# An antibody against an arginine-bearing loop of a CYTH domain protein

An arginine follows two glycines in a loop of the target, a CYTH domain-containing protein from Bacteria candidate phyla. The binder, an antibody Fv, meets this loop with both of its chains.

Target sequence: MKFEISLKKENLLNIMRRTGYAPEPPAPSGEEVYYRSLGGRYPRFHIYARMLPEEKMAIANLHLDQKQPSYQGMASHGGEYDGQAVELEAARVKSMTG

Starting design: VH: QVQLVQSGAEVKKPGASVKVSCKAFGYTFTNYFIHWVRQAPGQGLEWVGWILPETGLTNYAQKFQGRVTMTRDTSISTAYMELSRLRSDDTAVYYCARYDFQSHDEQYMDYWGQGTMVTVSS VL: DIQMTQSPSSVSASVGDRVTIACRASQSIMNYLNWYQQRPGKAPQLLIYAASKLASGVPSRFSGSGSGTDFTLTINSLQPEDFATYYCQQSDSAPHTFGGGTKLEIK

Computed backbone of the complex, before any changes:
């Protein structure tokens, strides 16, 4: 799920930290990568952020990452559960960035 | 001080449902996961699932999928676990436990409720 | 699911002894391994987290070690209040499975 984050008042790392995200090494694409664990190391949210410095903005792409895609309980809720979880998390992050 | 207080013991027949409550004190309820763990008499600990009170998001162990429902009421800082279609092997003490979701490298249950005994007998 | 195998299932020891409890995961969990102490009739209490870090208020006679799949809880100079059951738990991925427990009995 994609959404915009304004960087006019603070940098992306500070926004990610106060919303509960930790950084990972950047993706090969150059996107900044952040994660937030859910009740354990996995499952967890990932944000891939493409920076638009001239607009002072980032495009966040939020995913639910599962360590083992063959995990039956998570797989049975796959697309619909993951979609609902990602929508709730995106709303949470957007509400905290203002 | 952080405290989790659970509802009292329940006796149920096979096929019934039970709903256990867990009321949180001394911290911001929406900032922490609530995990549910059960223990059959004389047996070890078994993870049931978790709820994130802020959003209502849940995750259940496959064994309980379709029979367990975890909910919360943030206005009274209370989490609930409902288990349906009870069988005799669901007889156990059910614990709720607090879990910090703001710590990336520290993943543990720091405060536990006192437990709720659920007895399922015909 | 990640299986957690704990050994021994029980141990008898004397006050002052050194006791070692093992926990093995069926796949790597890095250092996402916790130890809990459960006294008879009580809820579990956190003892060790991140394989080796002592929880607040836990005496220094307790220590944890290991990473990957093999983990150890050690109690140096066993005290009477250490009579309890000890559980390991992995927090790497759901379901957050527990070991079968080790009951420590004081001679």
């Amino acid at each position: 799920m994609k959404f915009e984050i304004s960087l006019k008042k603070e940098n992306l790392l500070n926004i990610m930290r106060r919303t509960g995200y930790a950084p990972e090494p950047p993706a090969p694409s150059g996107e900044e990568v952040y994660y937030r664990s859910l009740g354990g190391r996995y499952p967890r949210f990932h944000i891939y952020a493409r920076m638009l410095p001239e607009e002072k903005m980032a495009i966040a792409n939020l995913h639910l990452d599962q360590k083992q895609p063959s995990y039956q309980g998570m797989a049975s809720h796959g697309g619909e559960y993951d979609g609902q979880a990602v929508e709730l998390e995106a709303a949470r992050v957007k509400s905290m960035t203002g | 001080q952080v405290q989790l207080v659970q509802s009292g013991a329940e006796v149920k027949k096979p096929g019934a449902s039970v709903k256990v409550s867990c009321k949180a004190f001394g911290y911001t309820f929406t900032n922490y996961f609530i995990h549910w763990v059960r223990q059959a008499p004389g047996q070890g600990l078994e993870w049931v699932g978790w709820i994130l009170p802020e959003t209502g998001l849940t995750n259940y162990a496959q064994k309980f999928q379709g029979r367990v429902t975890m909910t919360r009421d943030t206005s009274i800082s209370t989490a609930y676990m409902e288990l349906s279609r009870l069988r005799s092997d669901d007889t156990a003490v059910y614990y709720c436990a607090r879990y910090d979701f703001q710590s990336h490298d520290e993943q543990y249950m720091d405060y536990w409720g006192q437990g709720t005994m659920v007895t399922v007998s015909s | 699911d990640i299986q957690m195998t704990q050994s021994p299932s029980s141990v008898s020891a004397s006050v002052g002894d050194r006791v070692t409890i093992a926990c093995r995961a069926s796949q790597s969990i890095m250092n996402y391994l916790n130890w809990y102490q459960q006294r008879p009739g009580k809820a579990p209490q956190l003892l060790i987290y991140a394989a080796s870090k002592l929880a607040s208020g836990v005496p220094s006679r307790f220590s944890g070690s290991g990473s990957g799949t093999d983990f150890t809880l050690t109690i140096n100079s066993l005290q009477p209040e250490d009579f309890a059951t000890y559980y390991c738990q992995q927090s790497d991925s759901a379901p957050h499975t527990f070991g079968g427990g080790t009951k420590l009995e004081i001679k």

All structures and outcomes here are model predictions, and experiments might show otherwise. Binder residues are marked heavy or light and numbered sequentially along each chain; unmarked residues belong to the target. Each round is compared with the reference, the best design so far.

## Around R41 and K67, and across to G20

Problem 1. Light D92 forms salt bridges with target R41 and K67 and backbone hydrogen bonds with R41 and Y42, while heavy T55 grazes L88. What does heavy T55K + light D92F do?

Solution. Predicted affinity falls, and the variant has no reliable pose. Phenylalanine cannot form the salt bridges, a plausible cost, though the lysine may also contribute.

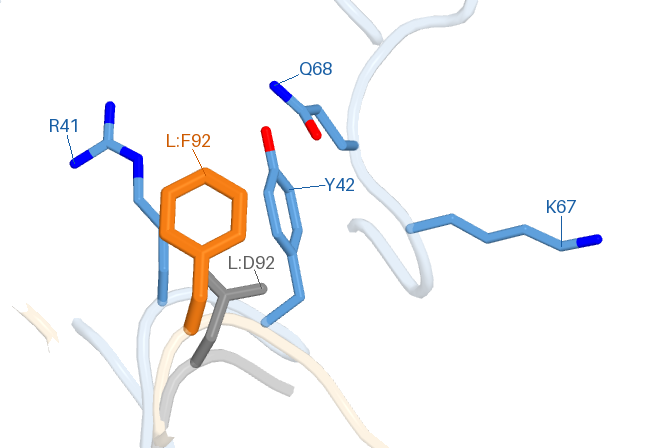
Light D92F near R41, Y42 and K67, with the old side chain gray, the new one orange and target residues blue. These views use one predicted model apiece and draw its polar contacts as dashes; the text counts only contacts that most of the models share.

Problem 2. Heavy F101 brushes R36 and S37, and light S93 brushes Y42 and K67. How does heavy F101Y + light S93H fare?

Solution. The pair is predicted to be deleterious. Its placement is uncertain, and the faint original contacts do not explain the loss.

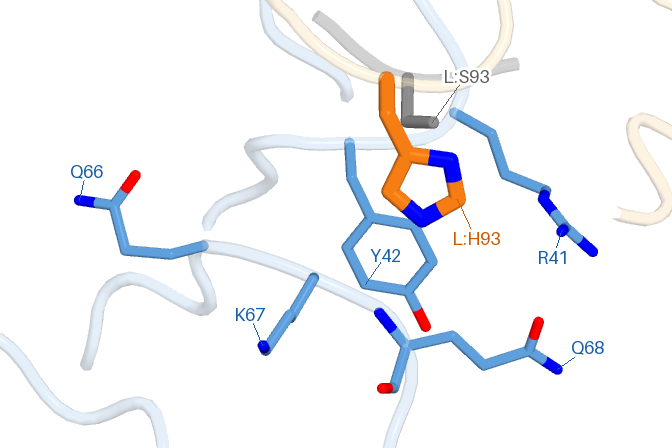
Light S93H beside target Y42, Q66 and K67.

Problem 3. Heavy H104 hydrogen-bonds to the G20 backbone and rests against A22 and Y35; light S91 pairs its backbone with that of R41. What follows from heavy H104Y + light S91D?

Solution. Predicted affinity falls. Tyrosine may fit the histidine's niche poorly, but no dependable pose supports that guess.

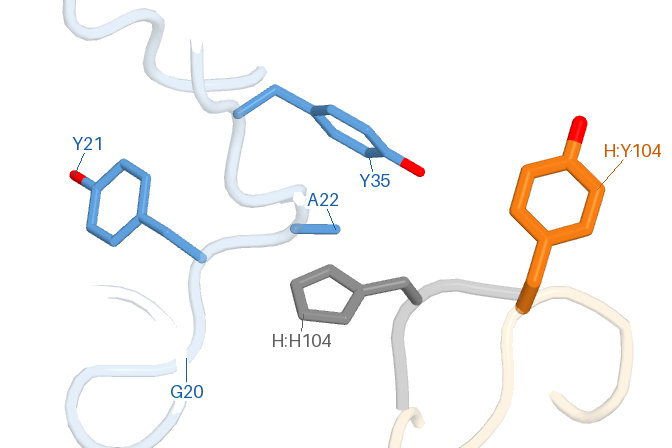
Heavy H104Y among target G20, A22 and Y35.

Problem 4. Light S28 only just reaches K67, one of the salt-bridge partners of light D92. What about light S28D + light D92W?

Solution. This is predicted to be deleterious, with no settled pose. A new acid nearby apparently cannot make up for replacing the aspartate with a bulky ring.

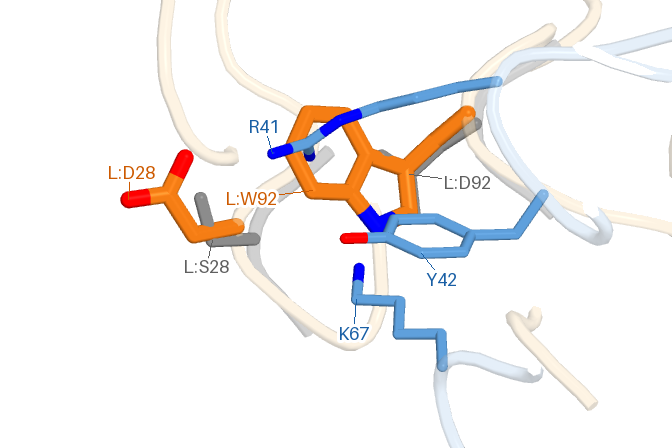
Light D92W + light S28D, overlaid on the reference pose, near target R41, Y42 and K67.

## The stretch from S37 to R41

Problem 5. Heavy Q107 lies against G40 and hydrogen-bonds to its backbone. What is the effect of heavy Q107Y?

Solution. Predicted affinity rises, and this variant becomes the reference. The tyrosine covers S37, G40 and R41 and hydrogen-bonds to S37, while heavy H35 gains a hydrogen bond to the G39 backbone. Glycine leaves the backbone exposed, which probably suits a flat ring.

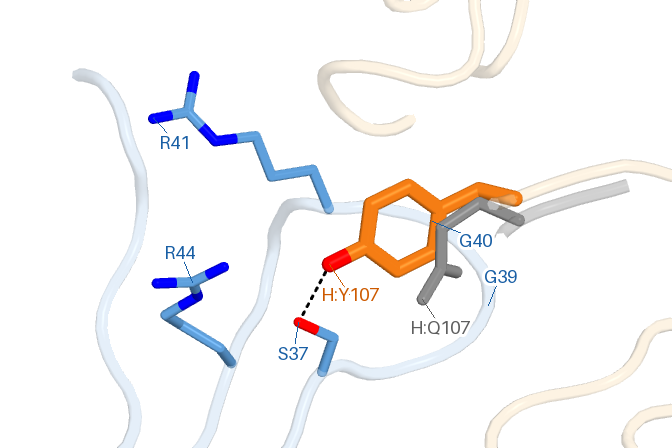
Heavy Q107Y beside target S37, G40 and R41.

Problem 6. Heavy Y107 now spans that stretch, and light Q27 hydrogen-bonds to Q68. How does heavy Y107E + light Q27N compare?

Solution. Predicted affinity falls sharply, and the new contacts cannot be trusted. Losing the ring is a likely cause, although the shorter asparagine might also miss Q68.

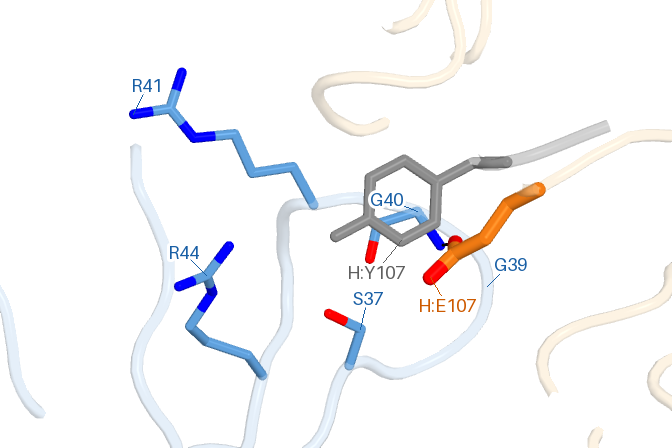
Heavy Y107E near target S37, G40 and R41.

Problem 7. Heavy F33 sits against L38 and G39, and heavy H104 against A22. What happens with heavy F33Y + heavy H104E?

Solution. The combination is predicted to be strongly deleterious and yields no clear pose. Burying either a hydroxyl or a charge could be costly, and this round cannot separate the two.

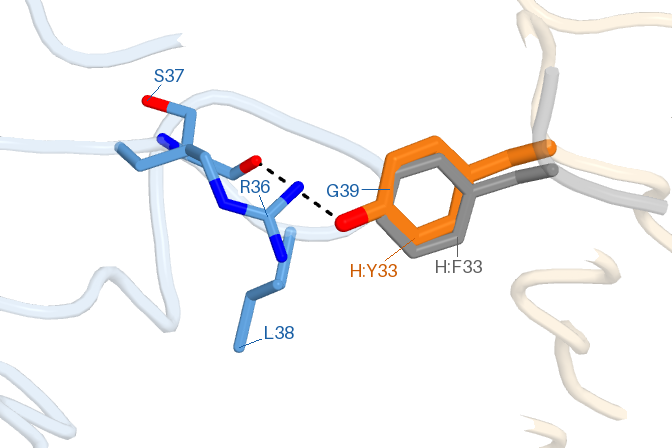
Heavy F33Y beside target L38 and G39.

## R41 and the light chain

Problem 8. Heavy Y107 covers the loop and hydrogen-bonds to S37, while light M30 skims R41. Where does heavy Y107F + light M30E lead?

Solution. Predicted affinity rises, and both mutations enter the reference. Phenylalanine keeps the packing without the hydrogen bond, and glutamate adds a salt bridge to R41. That bridge plausibly drives the gain, though neither mutation is tested alone.

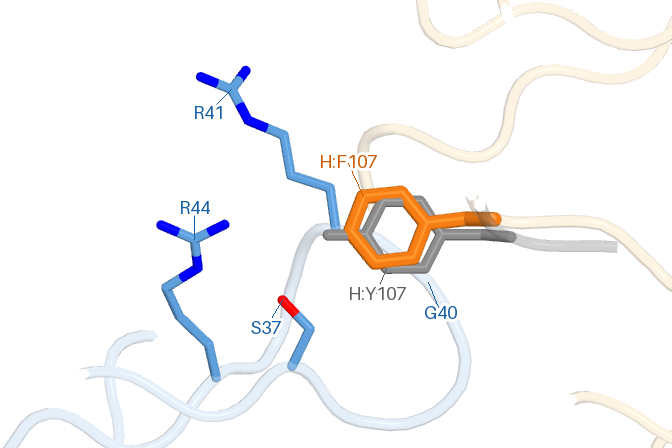
Heavy Y107F with target S37, G40 and R41.

Problem 9. Heavy S103 has marginal contact with S37, and light D92 still bridges R41 and K67. What does heavy S103G + light D92K do?

Solution. Predicted affinity falls steeply, leaving no credible pose. Lysine would face two positive side chains, so repulsion is likely; glycine may also loosen the heavy CDR3 loop.

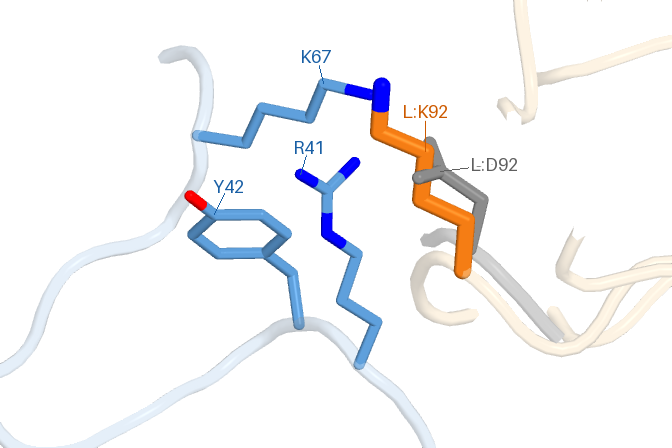
Light D92K, overlaid on the reference pose, near target R41, Y42 and K67.

Problem 10. Light S28 grazes K67, light S91 bonds to the R41 backbone, and light S93 brushes Y42 and K67. How does light S28E + light S91E + light S93L fare?

Solution. The trio is predicted to be neutral and is not kept. The backbone bond survives, light E28 forms no salt bridge, and light L93 adds only a faint touch on Q66. These side chains seem to contribute little.

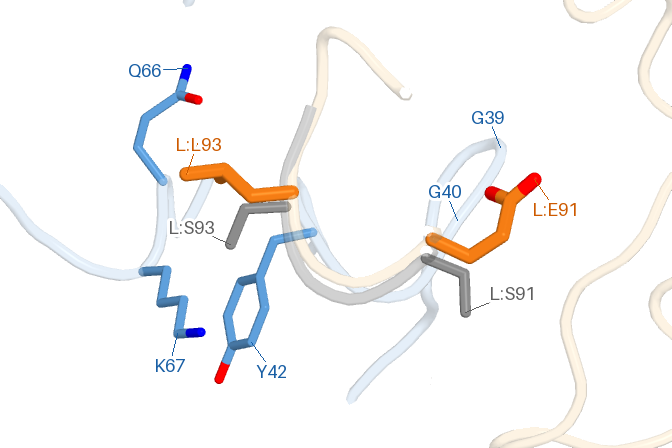
Light S91E + light S93L near target G40, Y42, Q66 and K67.

Problem 11. Heavy N59 skims P43 and Y81, heavy F107 covers S37, G40 and R41, and light D92 holds its salt bridges. What comes of heavy N59T + heavy F107Y + light D92M?

Solution. The set is predicted to be strongly deleterious, with its pose unresolved. Since tyrosine serves well in round 5, suspicion rests mainly on the lost aspartate, without clearing the threonine.

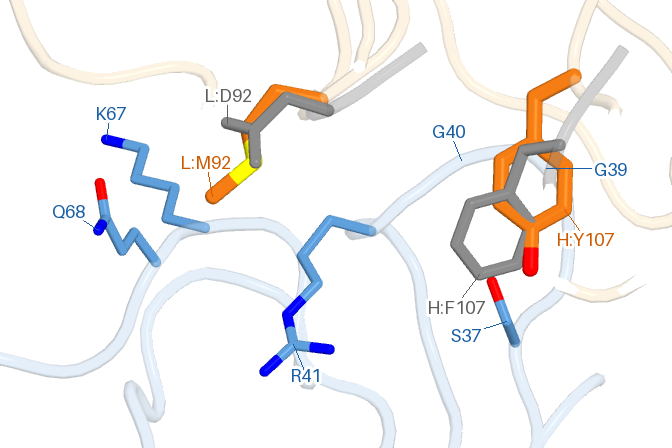
Light D92M + heavy F107Y around target S37, R41 and K67.

## G39 and the R36 flank

Problem 12. Light H96 lies against G39 and G40 and hydrogen-bonds to the G39 backbone. What does light H96L change?

Solution. Predicted affinity holds steady, so the reference stays. Leucine hardly reaches G39, but light S28 gains a backbone hydrogen bond to K67 and light D92 settles against that lysine, perhaps compensating.

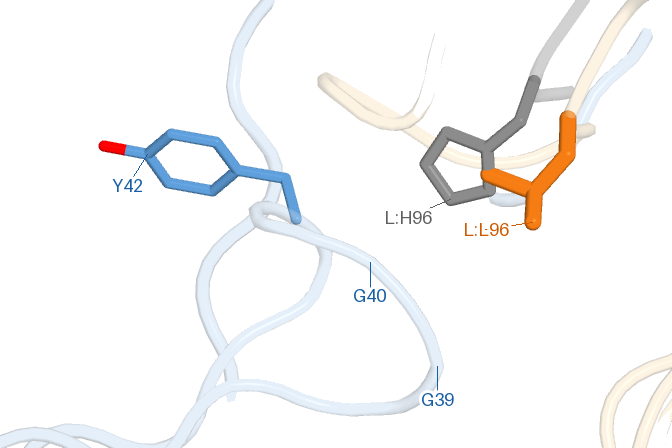
Light H96L beside target G39, G40 and Y42.

Problem 13. Heavy F33 contacts L38 and G39, while heavy L52 grazes R36. What about heavy F33W + heavy L52E?

Solution. This pair is predicted to be neutral and is left behind. Tryptophan extends the packing to R36, and glutamate forms a salt bridge with it. The new acid also lies near target E89, whose repulsion may cancel those gains.

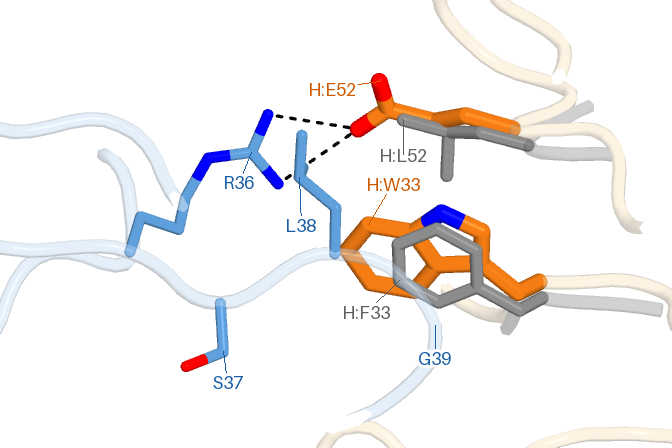
Heavy F33W + heavy L52E near target R36, L38 and G39.

Problem 14. Heavy Y99 rests on G39, the glycine to which light H96 hydrogen-bonds. How does heavy Y99L + light H96L compare?

Solution. It is predicted to be beneficial and becomes the reference. Heavy L99 still meets G39, which light L96 only brushes; heavy L57 now presses on L88, and heavy F101 on R36 and R92. Because light H96L alone is neutral, the gain probably requires heavy Y99L, whose smaller side chain may let the heavy chain settle closer.

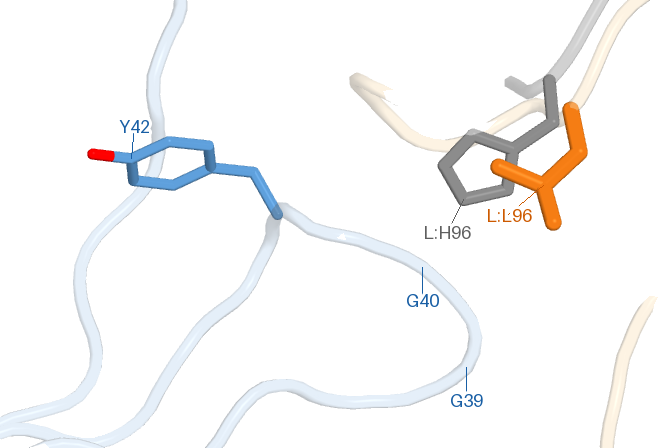
Light H96L with target G39, G40 and Y42.

Problem 15. Heavy F101 now lies against G20, R36 and R92, heavy Q102 skims R17, R18 and G20, and heavy F107 covers S37, G40 and R41. What results from heavy F101S + heavy Q102S + heavy F107Y?

Solution. Predicted affinity rises, and all three are kept. Heavy S101 merely grazes R36 and S37, and heavy S102 makes no lasting contact. The tyrosine regains its S37 hydrogen bond, and heavy E54 gains a salt bridge to R36. Removing the bulk of heavy F101 may free that arginine, but the individual contributions are unknown.

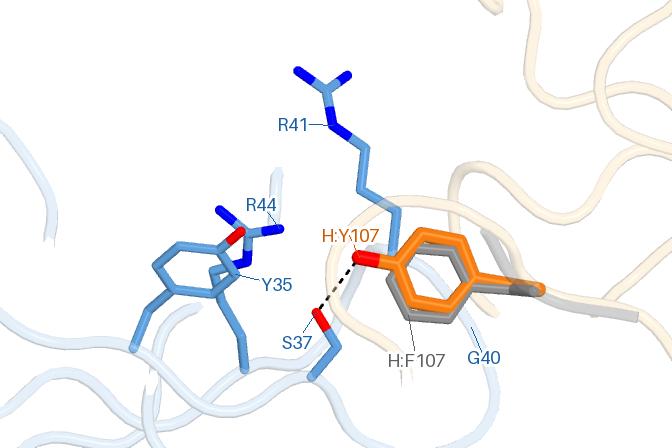
Heavy F107Y near target S37, G40 and R41.

## The whole interface

The round 15 design is the best overall, with predicted affinity far above the start and a confidently modelled interface. It carries heavy Y99L + heavy F101S + heavy Q102S + heavy Q107Y + light M30E + light H96L.

Final design: VH: QVQLVQSGAEVKKPGASVKVSCKAFGYTFTNYFIHWVRQAPGQGLEWVGWILPETGLTNYAQKFQGRVTMTRDTSISTAYMELSRLRSDDTAVYYCARLDSSSHDEYYMDYWGQGTMVTVSS VL: DIQMTQSPSSVSASVGDRVTIACRASQSIENYLNWYQQRPGKAPQLLIYAASKLASGVPSRFSGSGSGTDFTLTINSLQPEDFATYYCQQSDSAPLTFGGGTKLEIK

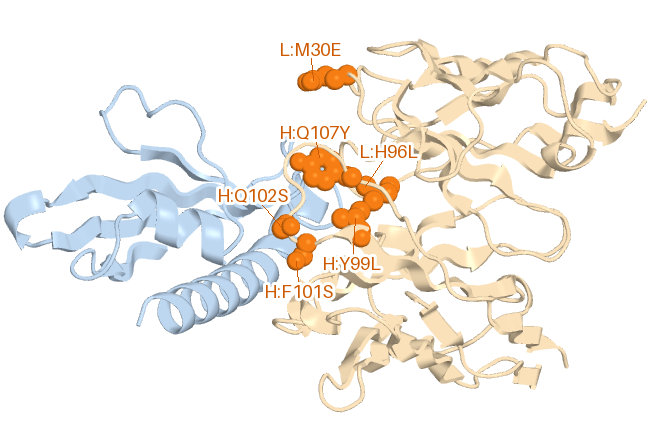
The final complex, with the target pale blue, the binder pale orange and side chains that differ from the start as orange spheres.

The predictions favor acids facing the target's positive charges: light D92 at R41 and K67, light E30 at R41, and heavy E54 at R36 and R92. They also favor an aromatic ring at heavy 107, lying across S37, G40 and R41.

Heavy F33 and heavy W50 provide aromatic packing at L38 and G39, where the smaller heavy L99 is favored in company with light L96. Heavy L57 offers a hydrophobic side chain to Y81 and A85. Light 91 and light 94 hold the loop through backbone hydrogen bonds.

The changes to avoid are replacing light D92 with a hydrophobic or positive residue, putting an acid at heavy 107, and exchanging heavy H104 for tyrosine or glutamate, although each warning rests on combined mutations. An added salt bridge may also bring no predicted gain when the new acid sits beside target E89.